Side-chain replacements in a minibinder against an anti-anti-sigma factor

A phenylalanine in a loop is the landmark of this site on the anti-anti-sigma factor from Catenuloplanes atrovinosus. Several aspartates lie near it, and helices bearing alanine, valine and isoleucine form another part of the surface. The binding effects described here came from predictions based on modelled structures, and nothing was measured.

Target sequence, possibly one domain of the protein: MTMSFTGDLDTDTAQEFSAAVLRTVDAHREPSVRIDLADVDFLAAAGVRALRHCQQYATGQGRRLVVCNPQPSVRHVLEIAAALDLLETAG

Starting binder, 73 residues: SPPASNPEIVISDKDVFIVPSKKGRFNIFHDGYMYEARAKKKGKLIVEVEGDEIKVTVNGEKVKVKKEPYLEQ

Backbone model:
């Protein structure tokens, strides 16, 4: 199962993003959830926290949540924030 | 003329790290915090650390930032 998002993941959008992901996780039984960041142009700290929260929620449900396709600036933010473990490693 | 990279980054104080993004958005990293910001115009970006706050200007105009921790607490 793959979810896609467009625009910014920041203080203004993080809560709504997190709520949407959690609703989708609750509505499906697939063992894996992938969040496609290809259309996310900007990631701030609130967005990193939201991704981490979503991953922890999925893990608590026995599911695996990973992110994929970060743009270079977004990947750099994930690296500095020590959140590269969120990325799908089998690329 | 060459396409503008936005903004033109100049760091004038202490250990800060800047990650520019599209549409004038950028993050400033300092001391375990991330400051999200937007430059409305291209220009010289100056970041100054004042105690536990930072002061950010672009072409001498103050830029609002939103300070957030980025590591788990």

In the starting model, three binder strands and a loop near the C-terminus faced the target. Each mutant was built from the best design so far, called the reference, and compared with it. All replacements were made in the binder.

Mutant 1. E36W, in the fourth strand, was inferior by the score. The glutamate had hydrogen-bonded to target T11 and rested on F42 and A44, uncomfortably near the like charge of D10. Tryptophan lay against D10, F42 and A44 without the hydrogen bonds. Binder R25 also lost its salt bridge to D10, and M34 its contact with target V77. Despite new polar contacts from binder R38 and E68, the large ring may have disturbed its neighbours.

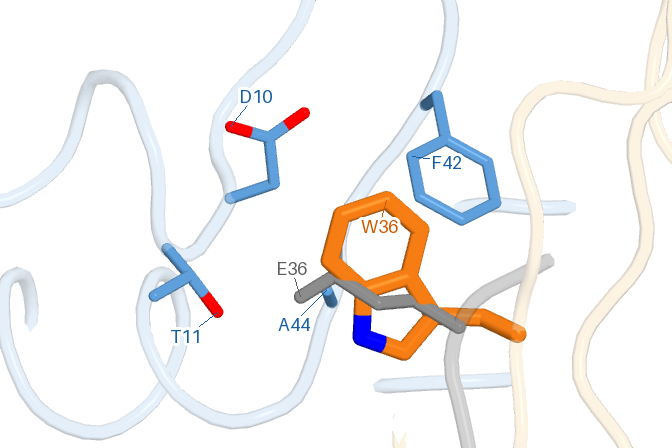
E36W beside target D10, T11, F42 and A44, with the old side chain gray, the new one orange and target residues blue. In every panel, a dashed line is a polar contact in that particular model; only those that persist from model to model count as bonds in the text.

Mutant 2. L71I, in the C-terminal loop, left predicted binding about the same. Leucine had only grazed target A81 and A82, and isoleucine made no lasting contact, so little seemed to be at stake. The starting design remained the reference.

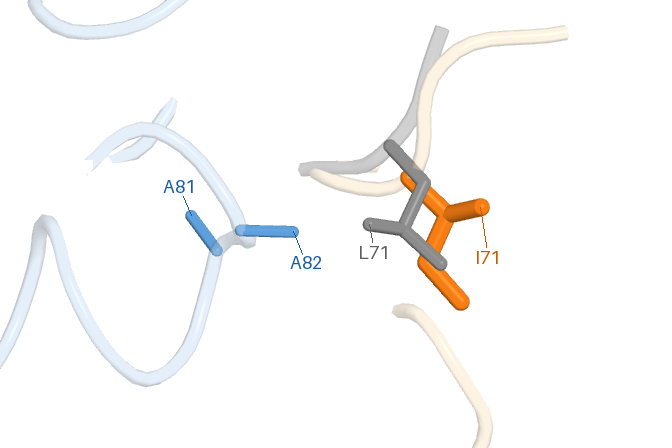
L71I with target A81 and A82.

Mutant 3. R25E with E68Y gave far weaker predicted binding. R25, in the third strand, had formed salt bridges with target D8 and D10 while leaning on F42, and loop residue E68 had paired with target R49. The mutant could not be placed reliably. A glutamate facing two aspartates would be expected to repel them, but the two replacements shared the result.

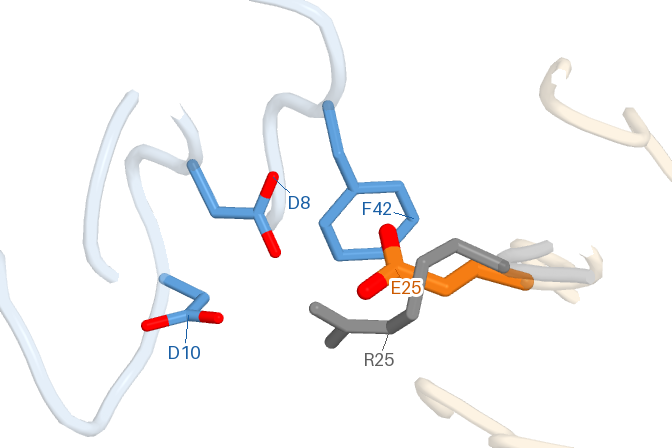
R25E laid onto the earlier design's pose, with target D8, D10 and F42.

Mutant 4. F17I with Y70F scored level with the reference and was not kept. In the second strand, F17 had covered target H76 and I80, whereas isoleucine merely brushed I80. Phenylalanine at loop position 70 met target I80 and A81 just as tyrosine had, suggesting that the hydroxyl was dispensable.

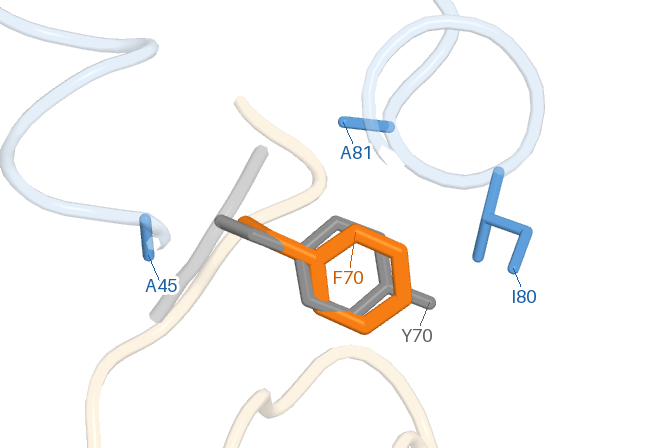
Y70F with target A45, I80 and A81.

Mutant 5. With R25Y alone, the design was far inferior by the score, and its pose was uncertain. Tyrosine could in principle stack on target F42, but it has no positive charge to offer D8 and D10. Loss of arginine's salt bridges was the likely cause.

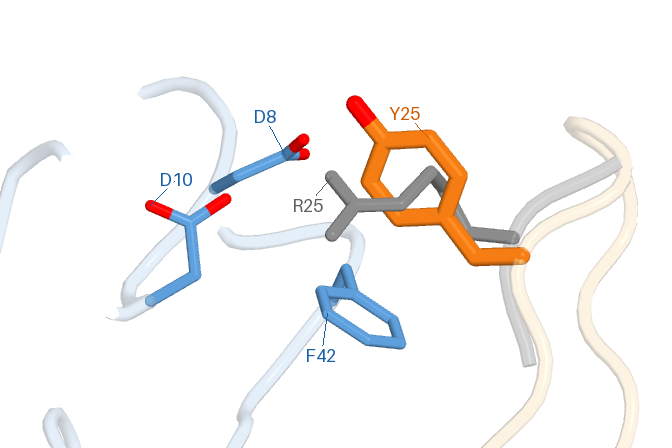
R25Y laid onto the earlier design's pose, with target D8, D10 and F42.

Mutant 6. K66S weakened predicted binding. This loop lysine had formed a salt bridge with target D12, which a short, neutral serine cannot reproduce. No dependable pose emerged, so it was unclear whether that bridge explained the decline.

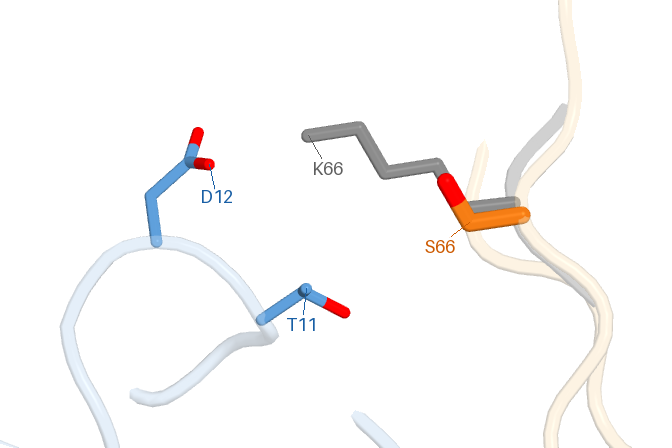
K66S with target T11 and D12.

Mutant 7. S21Y, in the second strand, was inferior to the reference by the score. Serine had hydrogen-bonded to target S73. The mutant's placement was doubtful, but a tyrosine ring was plausibly too large for a spot where a small hydroxyl-bearing side chain had fitted.

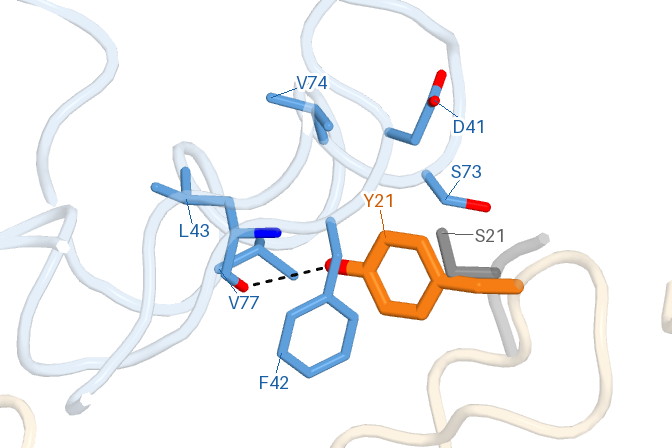
S21Y with target residues including D41, F42, S73 and V77.

Mutant 8. N27A with E36P strengthened predicted binding and became the reference. In the third strand, alanine kept asparagine's contact with target F42 but gave up its hydrogen bond to the L43 backbone. Proline stayed on F42 and A44, shedding both the bonds to T11 and the charge near D10. Binder E68 traded its salt bridge with target R49 for hydrogen bonds to the A45 and A46 backbone, and binder K66 parted from D12, so neither bridge was indispensable. Compact nonpolar side chains apparently suited the F42 region, though neither replacement could be credited separately.

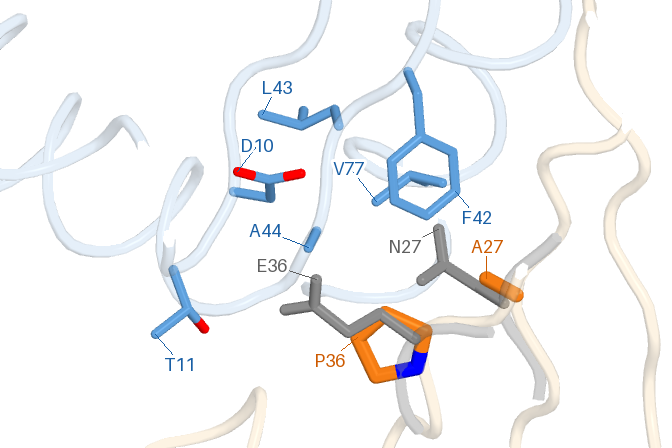
E36P and N27A with target residues including D10, T11, F42, L43 and A44.

Mutant 9. G32K, in the loop between the third and fourth strands, was superior by the score and was carried forward. Neither glycine nor lysine touched the target consistently, so the contacts did not explain the gain.

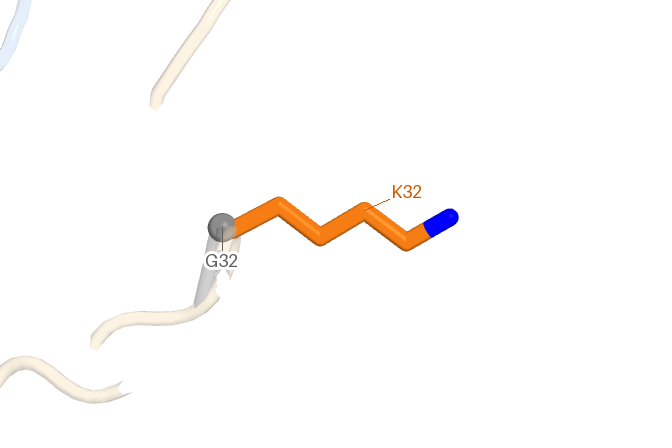
G32K, with no target residue close enough to be drawn.

Mutant 10. A27L made predicted binding much weaker. Alanine had touched only target F42, while leucine also reached A44 and V77. Meanwhile binder V19 lost target H76, M34 lost V77, and E68 lost its bond to the A45 backbone. The larger side chain probably acted as a wedge, adding contacts of its own at its neighbours' expense.

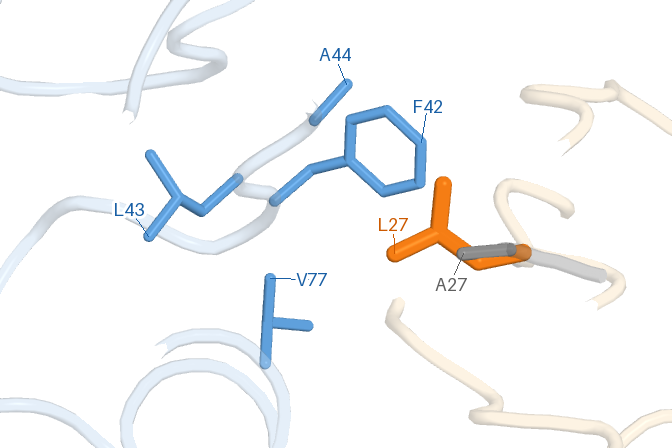
A27L with target F42, L43, A44 and V77.

Mutant 11. V19W with S21Q, both in the second strand, proved far inferior by the score. Valine had sat against target S73 and H76, and serine had a hydrogen bond to the D41 backbone in this reference. No trustworthy pose was found. Both replacements added bulk, so crowding was a reasonable guess, consistent with S21Y.

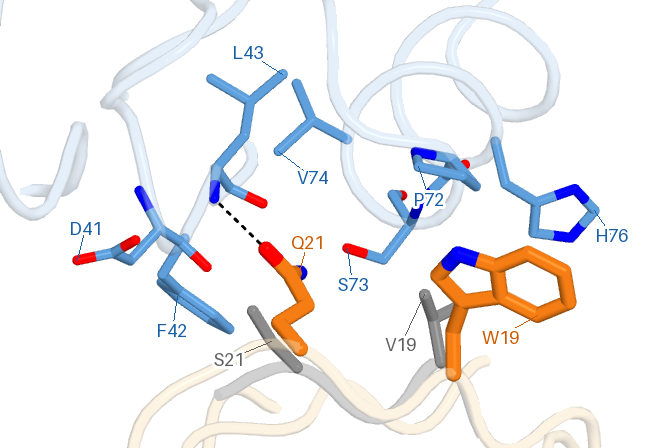
S21Q and V19W with target residues including D41, F42, S73 and H76.

Mutant 12. For K22R with R25S, predicted binding was much weaker. K22, in the second strand, had lain against target D41 and hydrogen-bonded to Q71, but arginine hardly reached either. Serine at 25 still touched target F42 but lacked the salt bridges to D8 and D10. Given R25Y, that loss was the likelier cause, although this pair did not isolate it.

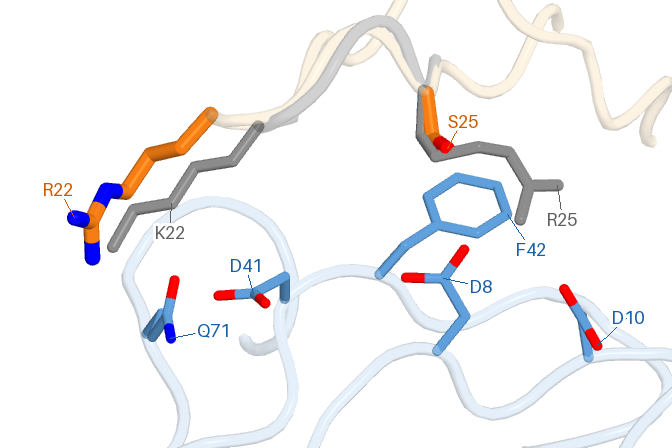
R25S and K22R with target D8, D10, D41, F42 and Q71.

Mutant 13. K22S with E68I was far inferior by the score and could not be positioned with confidence. Besides K22's contacts with target D41 and Q71, the reference had E68 hydrogen-bonded to T11 and to the backbone of A45 and A46. Isoleucine's side chain cannot accept hydrogen bonds, which may have mattered, but either replacement could have contributed.

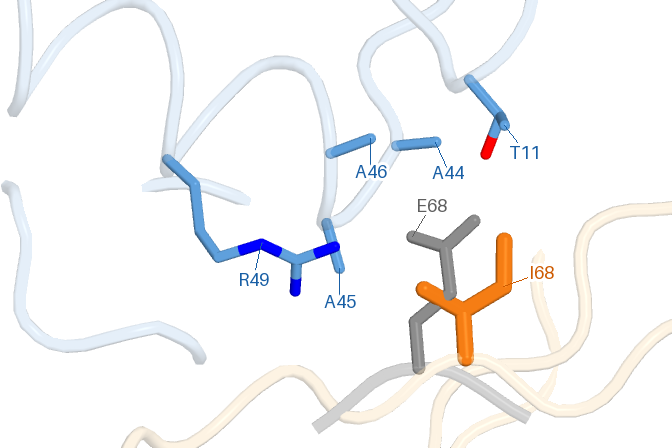
E68I with target T11, A44, A45, A46 and R49.

Mutant 14. R25L sharply weakened predicted binding and left the pose unresolved. Leucine offered a hydrophobic surface for target F42 but no charge for D8 and D10. As with tyrosine, nonpolar surface seemed a poor substitute for arginine's salt bridges.

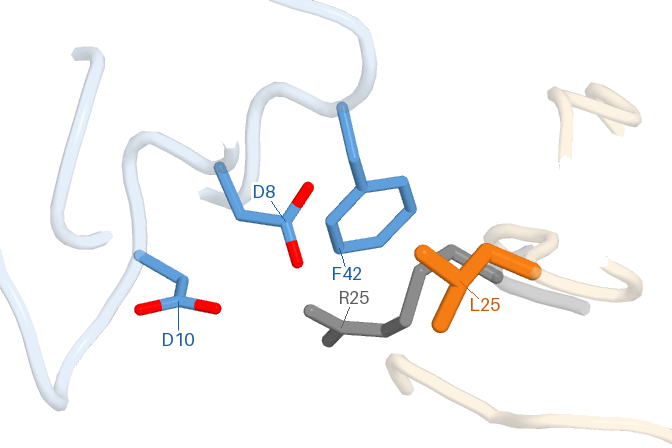
R25L with target D8, D10 and F42.

Mutant 15. K22P was superior by the score and became the reference. Proline still rested on target D41, although lysine's hydrogen bond to Q71 disappeared, as did the bond from binder S21 to the D41 backbone. Lost bonds did not explain a gain. Proline restricts the backbone and may have steadied the end of the strand, which arginine and serine would not do.

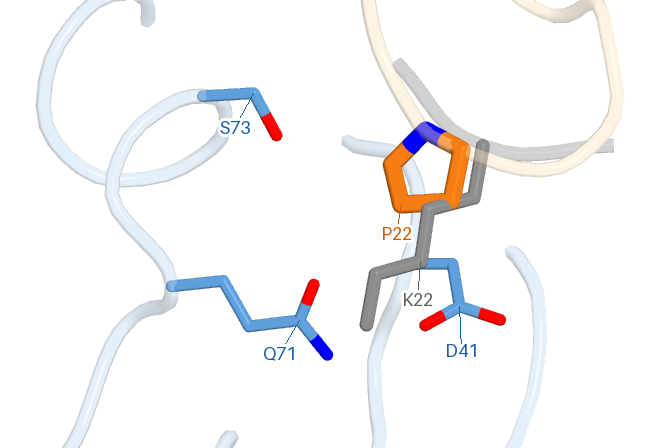
K22P with target D41, Q71 and S73.

Mutant 16. M34I with L71K gave far weaker predicted binding, with no reliable pose. M34, in the fourth strand, had spanned target A44, A45 and V77, and L71 by now lay on A81. A shorter, branched isoleucine might not follow methionine's path, and lysine brought charge to a nonpolar contact. Their effects could not be separated.

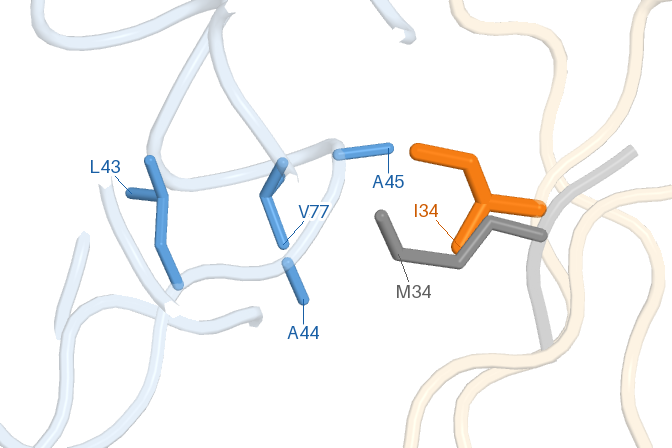
M34I with target L43, A44, A45 and V77.

Mutant 17. F17H made no clear difference to the score, so the reference stood. Phenylalanine had covered target H76 and I80. Histidine stayed against H76 and added a hydrogen bond to it, but no longer rested on I80. The exchange appeared roughly even, and together with F17I it suggested a tolerant position.

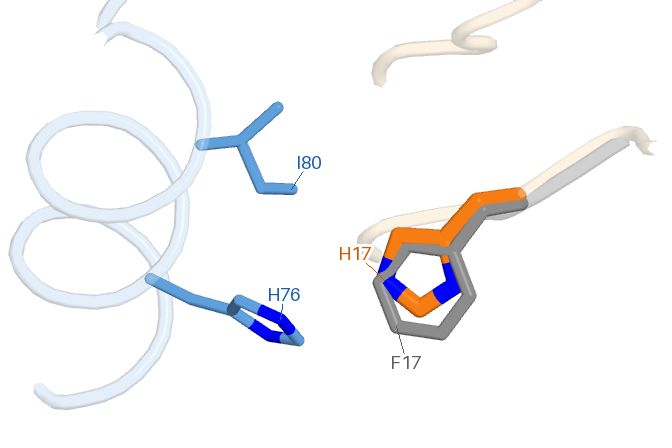
F17H with target H76 and I80.

Mutant 18. K23R with F26N was far inferior by the score. Arginine preserved the loop lysine's salt bridge with target D41 and also lay against it, while third-strand position 26 only skimmed F42 before and after. However, binder S21 lost target F42 and S73, and P22 lost D41. Removing the phenylalanine may have unsettled the binder's sheet, but neither replacement was tested alone.

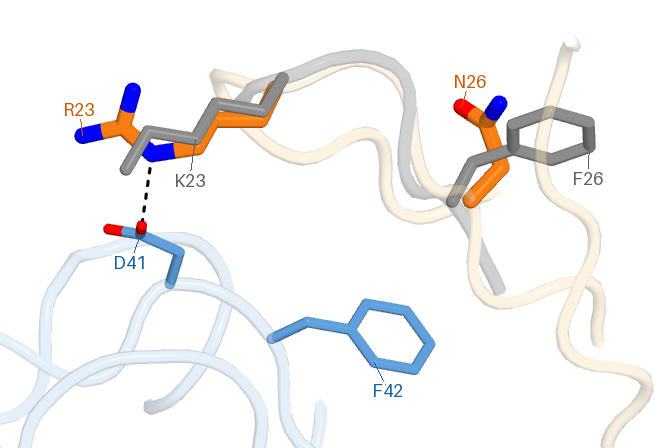
K23R and F26N with target D41 and F42.

The best design overall was mutant 15, carrying K22P, N27A, G32K and E36P. Its predicted binding was far stronger than that of the starting binder, and its interface was modelled with confidence.

Final binder: SPPASNPEIVISDKDVFIVPSPKGRFAIFHDKYMYPARAKKKGKLIVEVEGDEIKVTVNGEKVKVKKEPYLEQ

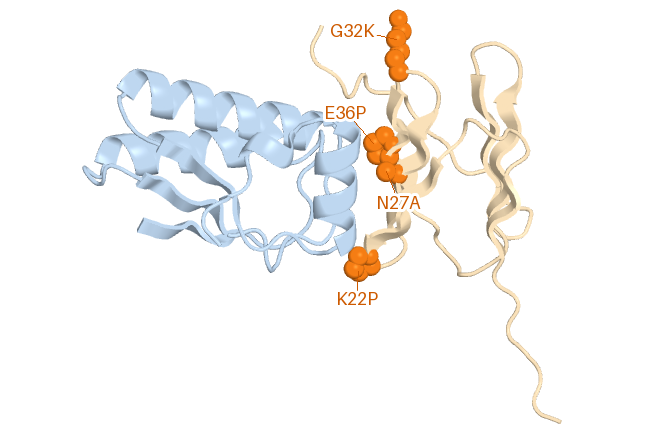
The whole final complex, with the target pale blue, the binder pale orange and side chains that differ from the start as orange spheres.

The predictions most clearly favored arginine at binder position 25, bridging target D8 and D10 while lying on F42. Around F42 they favored compact side chains: serine at 21, and alanine at 27 together with proline at 36. Proline at 22 and lysine at 32 each improved predicted binding, for reasons the contacts did not reveal.

In the final model, binder V19, F29, M34, Y70 and L71 covered the target surface formed by A44, A45, S73, H76, V77, I80 and A81, which appeared to suit hydrophobic side chains. Binder E68 accepted hydrogen bonds from the A45 and A46 backbone, and binder K23, R38 and E72 paired with target D41, D8 and R52, though none was tested alone. Positions 17 and 70 tolerated the alternatives tried. The predictions argued against removing the positive charge at 25, shortening K66 to serine in the starting design, and placing bulky side chains at 21, 27 or 36.